# Side-chain preferences of a minibinder against lysozyme

The target is lysozyme, with the sequence: MDEDNEAQLVVELRVDEGVRYTPYRDTKGFLTVGAGHNLDASPLPDGWTYPLTDDLVNVLLESDLQNVFDDLDNALPWWRGMDDVRQRVICNMCFNLGLTKLLGFRNTLTAMRQGRYADAATGMLASAWASQVGARAARLANMMKNGV

The starting binder is a 79-residue minibinder: SKEKAIKVTNRVFEIAFQEVLKASGQPQEGPEDAEIMLKILSELTKKLAKLTPENIEILYDKRDAEPEEFMKLFRELAQ

Co-folded model of the target and the binder:
């Protein structure tokens, strides 16, 4: 993902995850900080203190995004062949769902790989995930369909 | 700002989703309902693209208004 596209994805994930500068427990009981950073899975680097600055929130988010890129590179290597907007969509989905749940979108992912973006958007919005996240899924499905 | 533009977009789409749910009497399910929703969202995206940064600020400041009031303002600014 190019630098400008990653910067836009960071903005979108900050909105979609919300930003917190001190730890809290999410609805599933995971200790969380920043833009959806799971502290139980990835402790902060030594010497970091709360509250986090916006810069440190972005450092965590960009680090978490490298894990998403690695996961997608290994499981869905065609993802980098999509345009900038659709790359951001699949990264946002992976960040939210995790790779295992994303891989369950079999027909939707096939449609993305084949450039059938309207079909992919339909699959996204028809999913149980869309019912759970609401406007986030609507916006992402619209981006998948229209490429903007 | 870019974040405000996304939040305004999310608010527009949230209201549209609730209006469709109210009209149908049930949650959006299945491919047919998804295609109808995507058509609605595509038309709203054309209107969102007409908003200036100043329009985004105005809508962001009113994001917690009643849905009818917010959408009336959105349609007025997106002409």
């Amino acid at each position: 993902m190019d630098e400008d596209n990653e910067a836009q994805l960071v903005v979108e994930l900050r909105v979609d995850e919300g930003v917190r500068y001190t730890p809290y427990r999410d609805t599933k009981g995971f200790l969380t900080v920043g833009a959806g950073h799971n502290l139980d899975a990835s402790p902060l680097p030594d010497g970091w203190t709360y509250p986090l600055t916006d810069d440190l929130v972005n450092v965590l988010l960009e680090s978490d995004l490298q894990n998403v890129f690695d996961d997608l590179d290994n499981a869905l290597p065609w993802w980098r062949g999509m345009d900038d907007v659709r790359q951001r969509v699949i990264c946002n989905m992976c960040f939210n769902l995790g790779l295992t749940k994303l891989l369950g979108f079999r027909n939707t992912l096939t449609a993305m790989r084949q450039g059938r973006y309207a079909d992919a958007a339909t699959g996204m919005l028809a999913s149980a995930w869309a019912s759970q996240v609401g406007a986030r899924a609507a916006r992402l499905a619209n981006m998948m369909k229209n490429g903007v | 700002s870019k974040e405000k533009a996304i939040k305004v977009t999310n608010r527009v789409f949230e209201i549209a989703f609730q209006e469709v749910l109210k009209a149908s009497g049930q949650p959006q399910e299945g491919p047919e309902d998804a295609e109808i929703m995507l058509k609605i969202l595509s038309e709203l995206t054309k209107k969102l693209a007409k908003l200036t940064p100043e329009n985004i600020e105005i809508l962001y400041d009113k994001r917690d208004a009643e849905p009818e009031e917010f959408m009336k303002l959105f349609r007025e600014l997106a002409q």

The site is a largely helical surface that combines lysozyme residues near the N-terminus with a stretch from Ala121 to Asn146. Binder helix 1 runs from the target's Val11 and Val15 across Arg139, while helix 2 covers Leu125 and reaches Asn142 and Asn146. A loop joins the two helices. Edits always refer to the binder, and residues numbered above 100 always belong to lysozyme.

All complexes described here are models, and the binding outcomes are predicted from them rather than measured. Each design is made from, and compared with, the best so far, called the reference.

## The two helical faces

The first design, Lys2→Phe + Glu35→Arg + Leu38→Arg + Leu41→Ile, has greatly reduced predicted binding and cannot be placed reliably on the target. In the reference, binder Lys2 and Glu35 are peripheral, whereas Leu38 sits among Ala121, Thr122, Leu125 and Ala141, and Leu41 rests against Ala138 and Asn142. A charge in the mostly nonpolar surroundings of position 38 is a plausible cause, although the four edits cannot be separated.

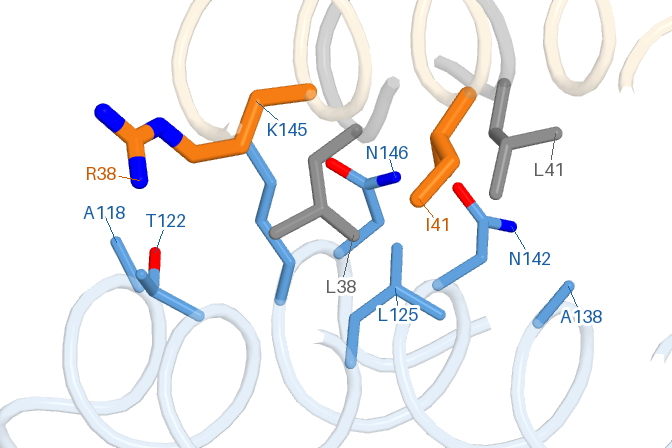
Leu38→Arg and Leu41→Ile overlaid on the reference pose near Thr122, Leu125, Ala138 and Asn142, with old side chains gray, new ones orange and target residues blue. In every panel, a dashed line is a polar contact in that particular model; a bond that most other predictions lack is treated as absent in the text.

Asn10→Tyr, in helix 1, sharply reduces predicted binding on its own. The asparagine forms a hydrogen bond with Arg139, and with tyrosine no dependable complex emerges. The much larger ring probably cannot fit the same space or present its hydroxyl where the short amide meets the arginine.

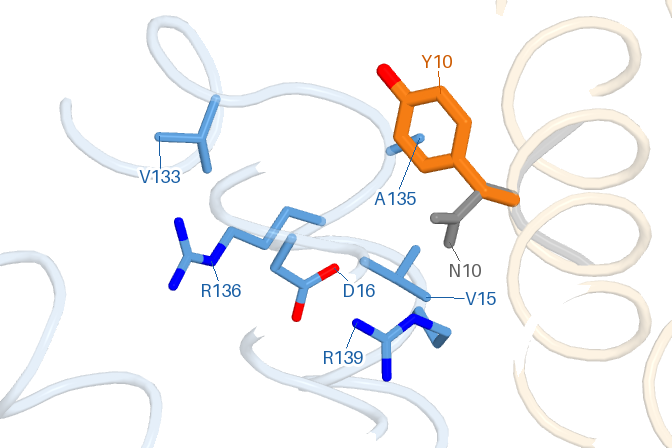
Asn10→Tyr overlaid on the reference pose, with lysozyme Val15, Asp16, Ala135 and Arg139.

With Ala34→Ser + Leu41→Arg, predicted binding is again greatly reduced, and the binder's position becomes uncertain. Binder Ala34 normally lies against Thr122, Leu125 and Ala126, two helical turns from Leu41. Both edits make this face of helix 2 more polar, and either could impose a cost for removing water without supplying a compensating bond.

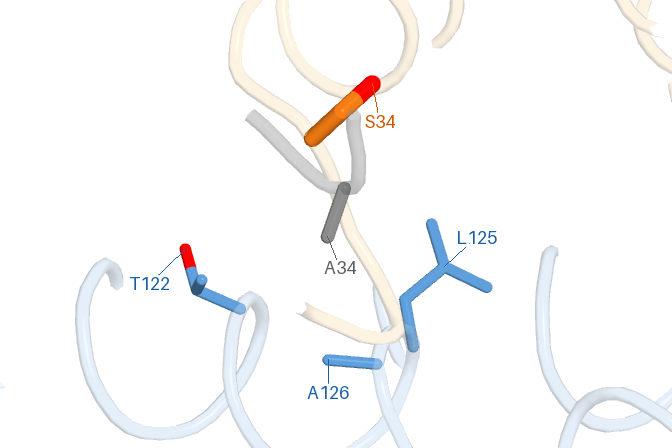
Ala34→Ser superimposed on the reference pose beside target Thr122, Leu125 and Ala126.

Glu35→Asp + Leu41→Val also produces a large reduction in predicted binding, with no well-defined complex. Each edit preserves chemical character but shortens the side chain. Since binder Glu35 only grazes Thr122, the likelier explanation is that valine falls short of Ala138 and Asn142. Both replacements also tend to favor helices less than the originals.

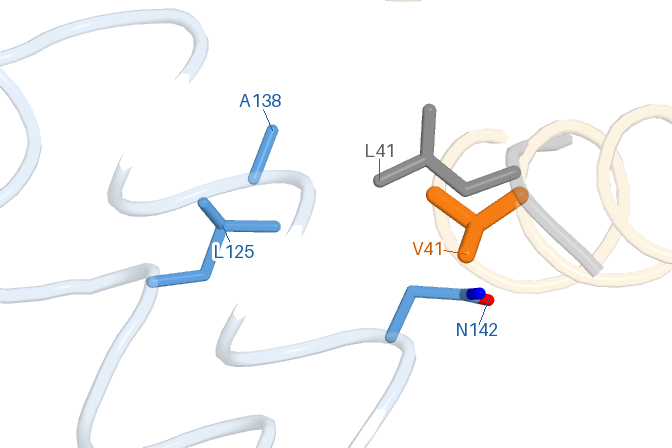
Leu41→Val overlaid on the reference pose, with target Leu125, Ala138 and Asn142.

The combination Thr9→Trp + Glu14→Met + Gln28→Asn + Thr45→Ile strongly reduces predicted binding. In the reference, binder Thr9 meets Arg139, Glu14 brushes Ala135, Gln28 touches Leu125, and Thr45 hydrogen-bonds to Asn142. Isoleucine cannot keep that bond, and tryptophan may crowd the arginine, but without a trustworthy model of the variant the cause remains open.

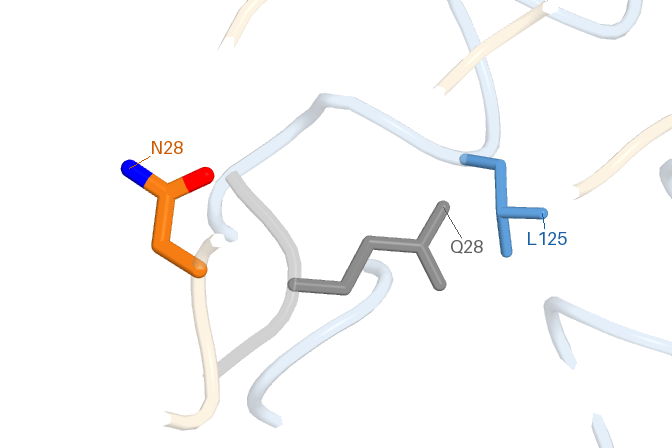
Gln28→Asn superimposed on the reference pose next to target Leu125.

Lys7→Ile + Met37→Leu greatly improves predicted binding, and this design replaces the starting binder as the reference. Binder Ile7 has less contact with lysozyme Val15 than the lysine had, while Leu37 keeps the methionine's contact with Leu125. Elsewhere, binder Phe17 now reaches Gly134. The less flexible leucine may seat helix 2 more firmly, but these modest contact changes do not fully explain the gain, and neither edit is tested alone.

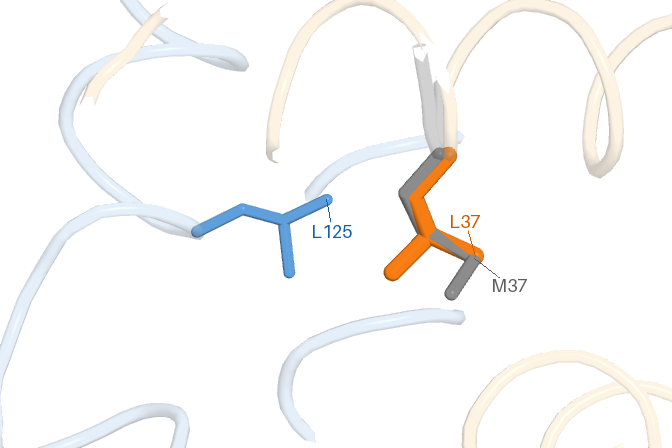
Met37→Leu beside target Leu125.

For Glu3→Leu + Ile6→Leu + Leu38→Tyr + Lys39→Arg, predicted binding is severely reduced and no reliable arrangement is found. The first edit removes the charge that pairs with lysozyme Arg14, and tyrosine may be too bulky for the space between Ala121, Leu125 and Ala141. The other edits are more conservative: binder Ile6 lies against the target's Val11 and Val15, and binder Lys39 only skirts Lys145.

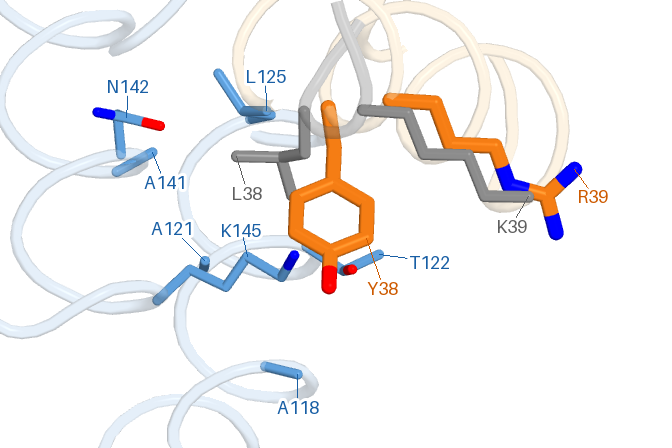
Leu38→Tyr and Lys39→Arg with target Ala121, Thr122, Leu125, Ala141 and Lys145.

Glu3→Gln + Phe13→Ala + Glu35→Ser + Leu41→Val likewise reduces predicted binding by a wide margin, leaving the complex unresolved. Binder Phe13 spans Ala138, Arg139 and Asn142, sharing part of that surface with Leu41, so shrinking both probably hollows out the middle of the interface. Glutamine also gives up the salt bridge to lysozyme Arg14, while the serine replaces only a marginal contact with Thr122.

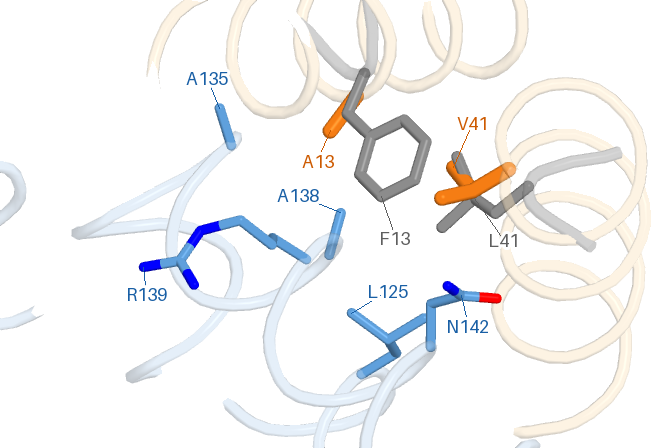
Phe13→Ala and Leu41→Val with target Leu125, Ala138, Arg139 and Asn142.

With Ile6→Leu + Thr9→Ile + Gly30→Ser + Ser42→Asp, predicted binding is improved, and all four edits are carried forward. Binder Leu6 retains the contacts with lysozyme Val11, Glu12, Val15 and Arg139. The binder's Ile9 stays against Arg139, and its Ser30 remains at the fringe of Ala126. On helix 2, Asp42 preserves the hydrogen bond to Asn146 and adds a salt bridge to Lys145. Binder Glu14 also settles against Ala135 and bonds to its backbone. The new charge pair is an attractive explanation, although its contribution is not isolated.

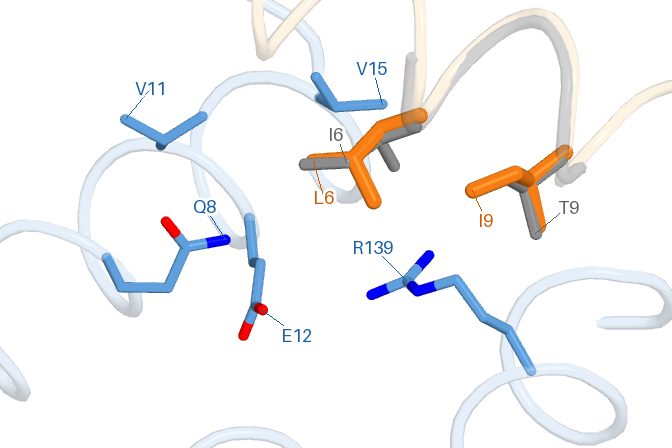
Ile6→Leu and Thr9→Ile with lysozyme Val11, Glu12, Val15 and Arg139.

The single edit Leu37→Trp greatly reduces predicted binding. Tryptophan still contacts Leu125, but helix 1 changes its footing: binder Phe13 leaves Asn142 and gains Ala135, while binder Glu14 loses both its packing and its hydrogen bond there. The large indole ring seems to be accommodated at the expense of the neighboring helix.

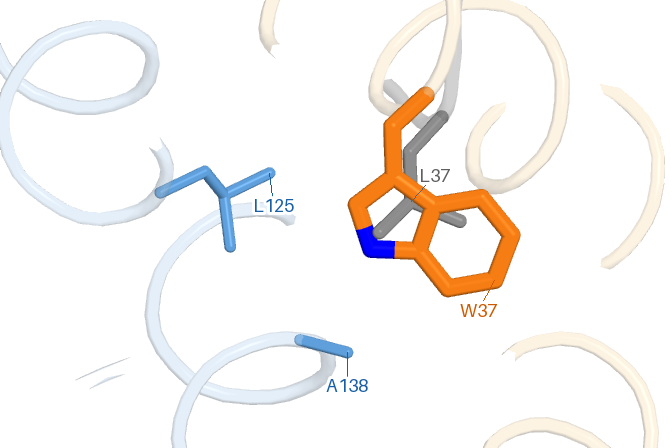
Leu37→Trp with target Leu125 and Ala138.

## The flanks of helix 1

Lys2→Tyr leaves predicted binding essentially unchanged and is not retained. Where lysine only skims the target's Gln8 and Val11, tyrosine lies against both and also touches and hydrogen-bonds to target Glu12. However, the salt bridge between binder Glu3 and lysozyme Arg14 disappears, so the gain and loss may cancel.

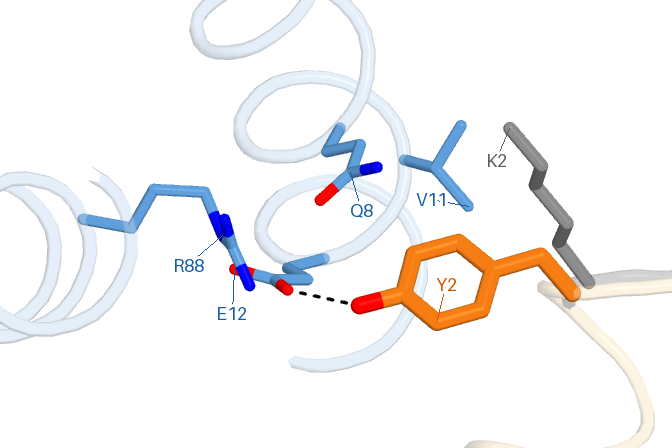
Lys2→Tyr with lysozyme Gln8, Val11 and Glu12.

Further along the helix, Glu14→Trp reduces predicted binding. Tryptophan maintains contact with Ala135 but loses the glutamate's hydrogen bond to its backbone. This suggests that a hydrogen-bond acceptor is worth more here than added nonpolar surface.

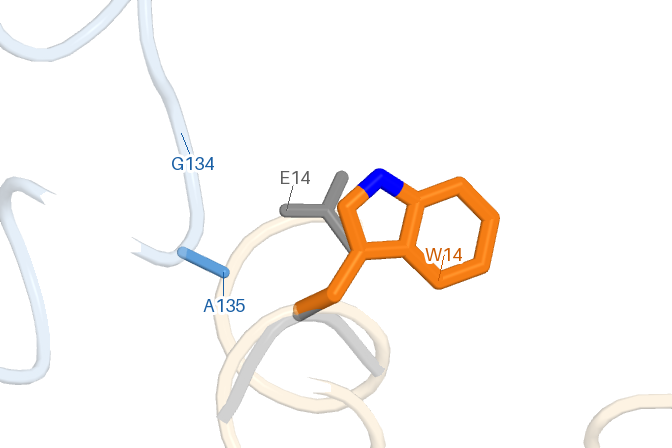
Glu14→Trp beside target Gly134 and Ala135.

## The connecting loop and its neighboring helices

Glu29→Leu improves predicted binding and enters the reference. The glutamate lay against Ala126, Ser127 and Ala128, whereas leucine makes only glancing contact with Leu125, Ala126 and Ser131. Its neighbors in the loop take over: the backbone of Pro27 hydrogen-bonds to Ser131, and Gln28 rests on Ser127 and bonds to the backbone of Ala128. Although binder Ala34 loses contact with Ala126, replacing the glutamate appears to let the loop sit more favorably.

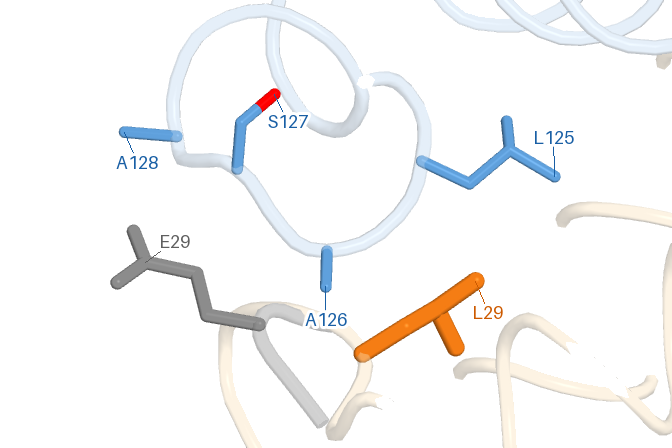
Glu29→Leu with target Leu125, Ala126, Ser127 and Ala128.

After Leu6→Gln + Leu29→Met, predicted binding is about the same, so the reference stands. Glutamine gives up contact with lysozyme Val11 but hydrogen-bonds to the target's Asp16 and Glu12 backbone, apparently trading packing for polar interactions. Methionine touches the target as lightly as leucine does. Elsewhere, binder Lys2 gains a hydrogen bond to target Gln8, and binder Glu35 loses contact with Thr122.

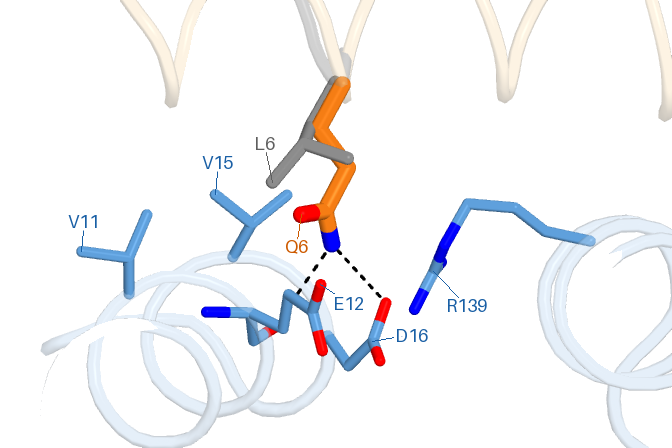
Leu6→Gln with lysozyme Val11, Glu12, Val15, Asp16 and Arg139.

Ile9→Lys + Glu14→Lys + Ser30→Asn + Asp42→Lys brings a large reduction in predicted binding, and the binder can no longer be positioned with confidence. In the reference geometry, lysines at positions 9 and 42 would face Arg139 and Lys145, making charge repulsion a likely factor. The acceptor that bonds to the Ala135 backbone is also removed, while position 30 has little contact to lose.

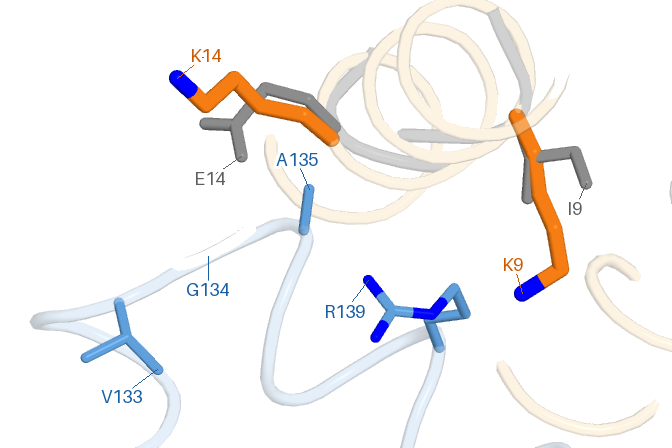
Glu14→Lys and Ile9→Lys overlaid on the reference pose near target Gly134, Ala135 and Arg139.

Gln28→Tyr + Leu29→Ile leaves predicted binding practically unaltered and is not adopted. Tyrosine forfeits the glutamine's contacts with Ser127 and Ala128 and merely brushes Ser131. Isoleucine remains as peripheral as leucine, and binder Glu35 loses contact with Thr122. The contacts do not explain why these losses cost so little.

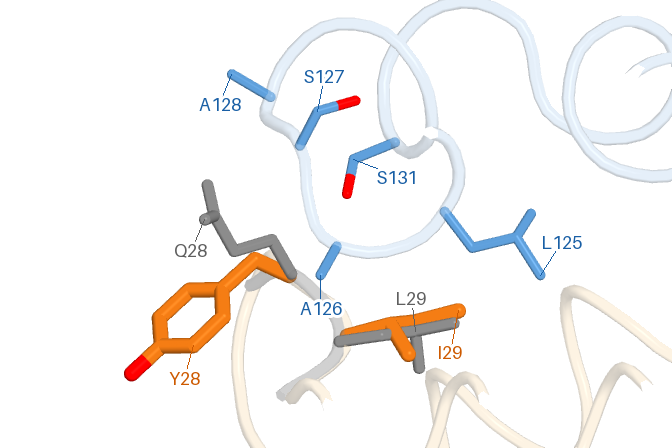
Gln28→Tyr and Leu29→Ile with target Leu125, Ala126, Ser127, Ala128 and Ser131.

## The interface as a whole

The best design carries Ile6→Leu + Lys7→Ile + Thr9→Ile + Glu29→Leu + Gly30→Ser + Met37→Leu + Ser42→Asp, and its predicted binding is greatly improved over the start. Its sequence is: SKEKALIVINRVFEIAFQEVLKASGQPQLSPEDAEILLKILDELTKKLAKLTPENIEILYDKRDAEPEEFMKLFRELAQ

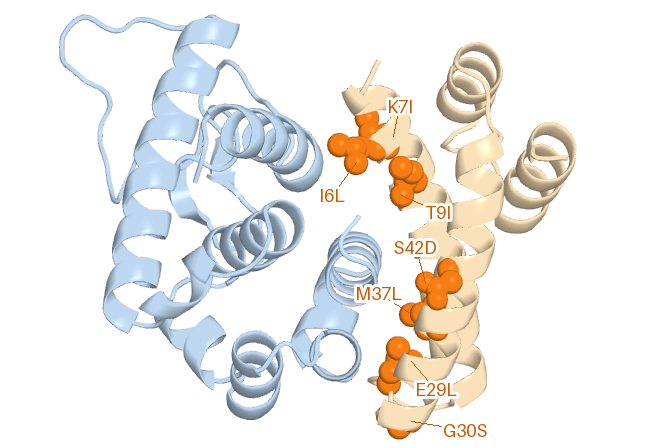
The final complex, with lysozyme pale blue, the binder pale orange and side chains that differ from the start as orange spheres.

The predictions favor a closely fitted nonpolar center, with binder Phe13, Ala34, Leu37, Leu38 and Leu41 covering the surface around Leu125, Ala138 and Ala141. Leucine is much preferred to tryptophan at position 37. Every design altering position 13, 34, 38 or 41 fares far worse, although always with several edits at once, so changes of size, shape or polarity there are best treated as risky.

Around this center, the models favor matched polar partners: binder Glu3 with lysozyme Arg14, binder Asn10 with Arg139, binder Glu14 with the Ala135 backbone, and, on helix 2, Asp42 with Lys145 and Asn146 and Thr45 with Asn142. The edges of the binder are more permissive. Position 6 accommodates leucine or glutamine, positions 2 and 28 tolerate tyrosine, and position 29 prefers leucine to glutamate, with methionine and isoleucine comparable in the combinations tested. The predictions argue against large aromatic rings at positions 10, 14 and 37, charges in the nonpolar center, and positive side chains facing Arg139 and Lys145.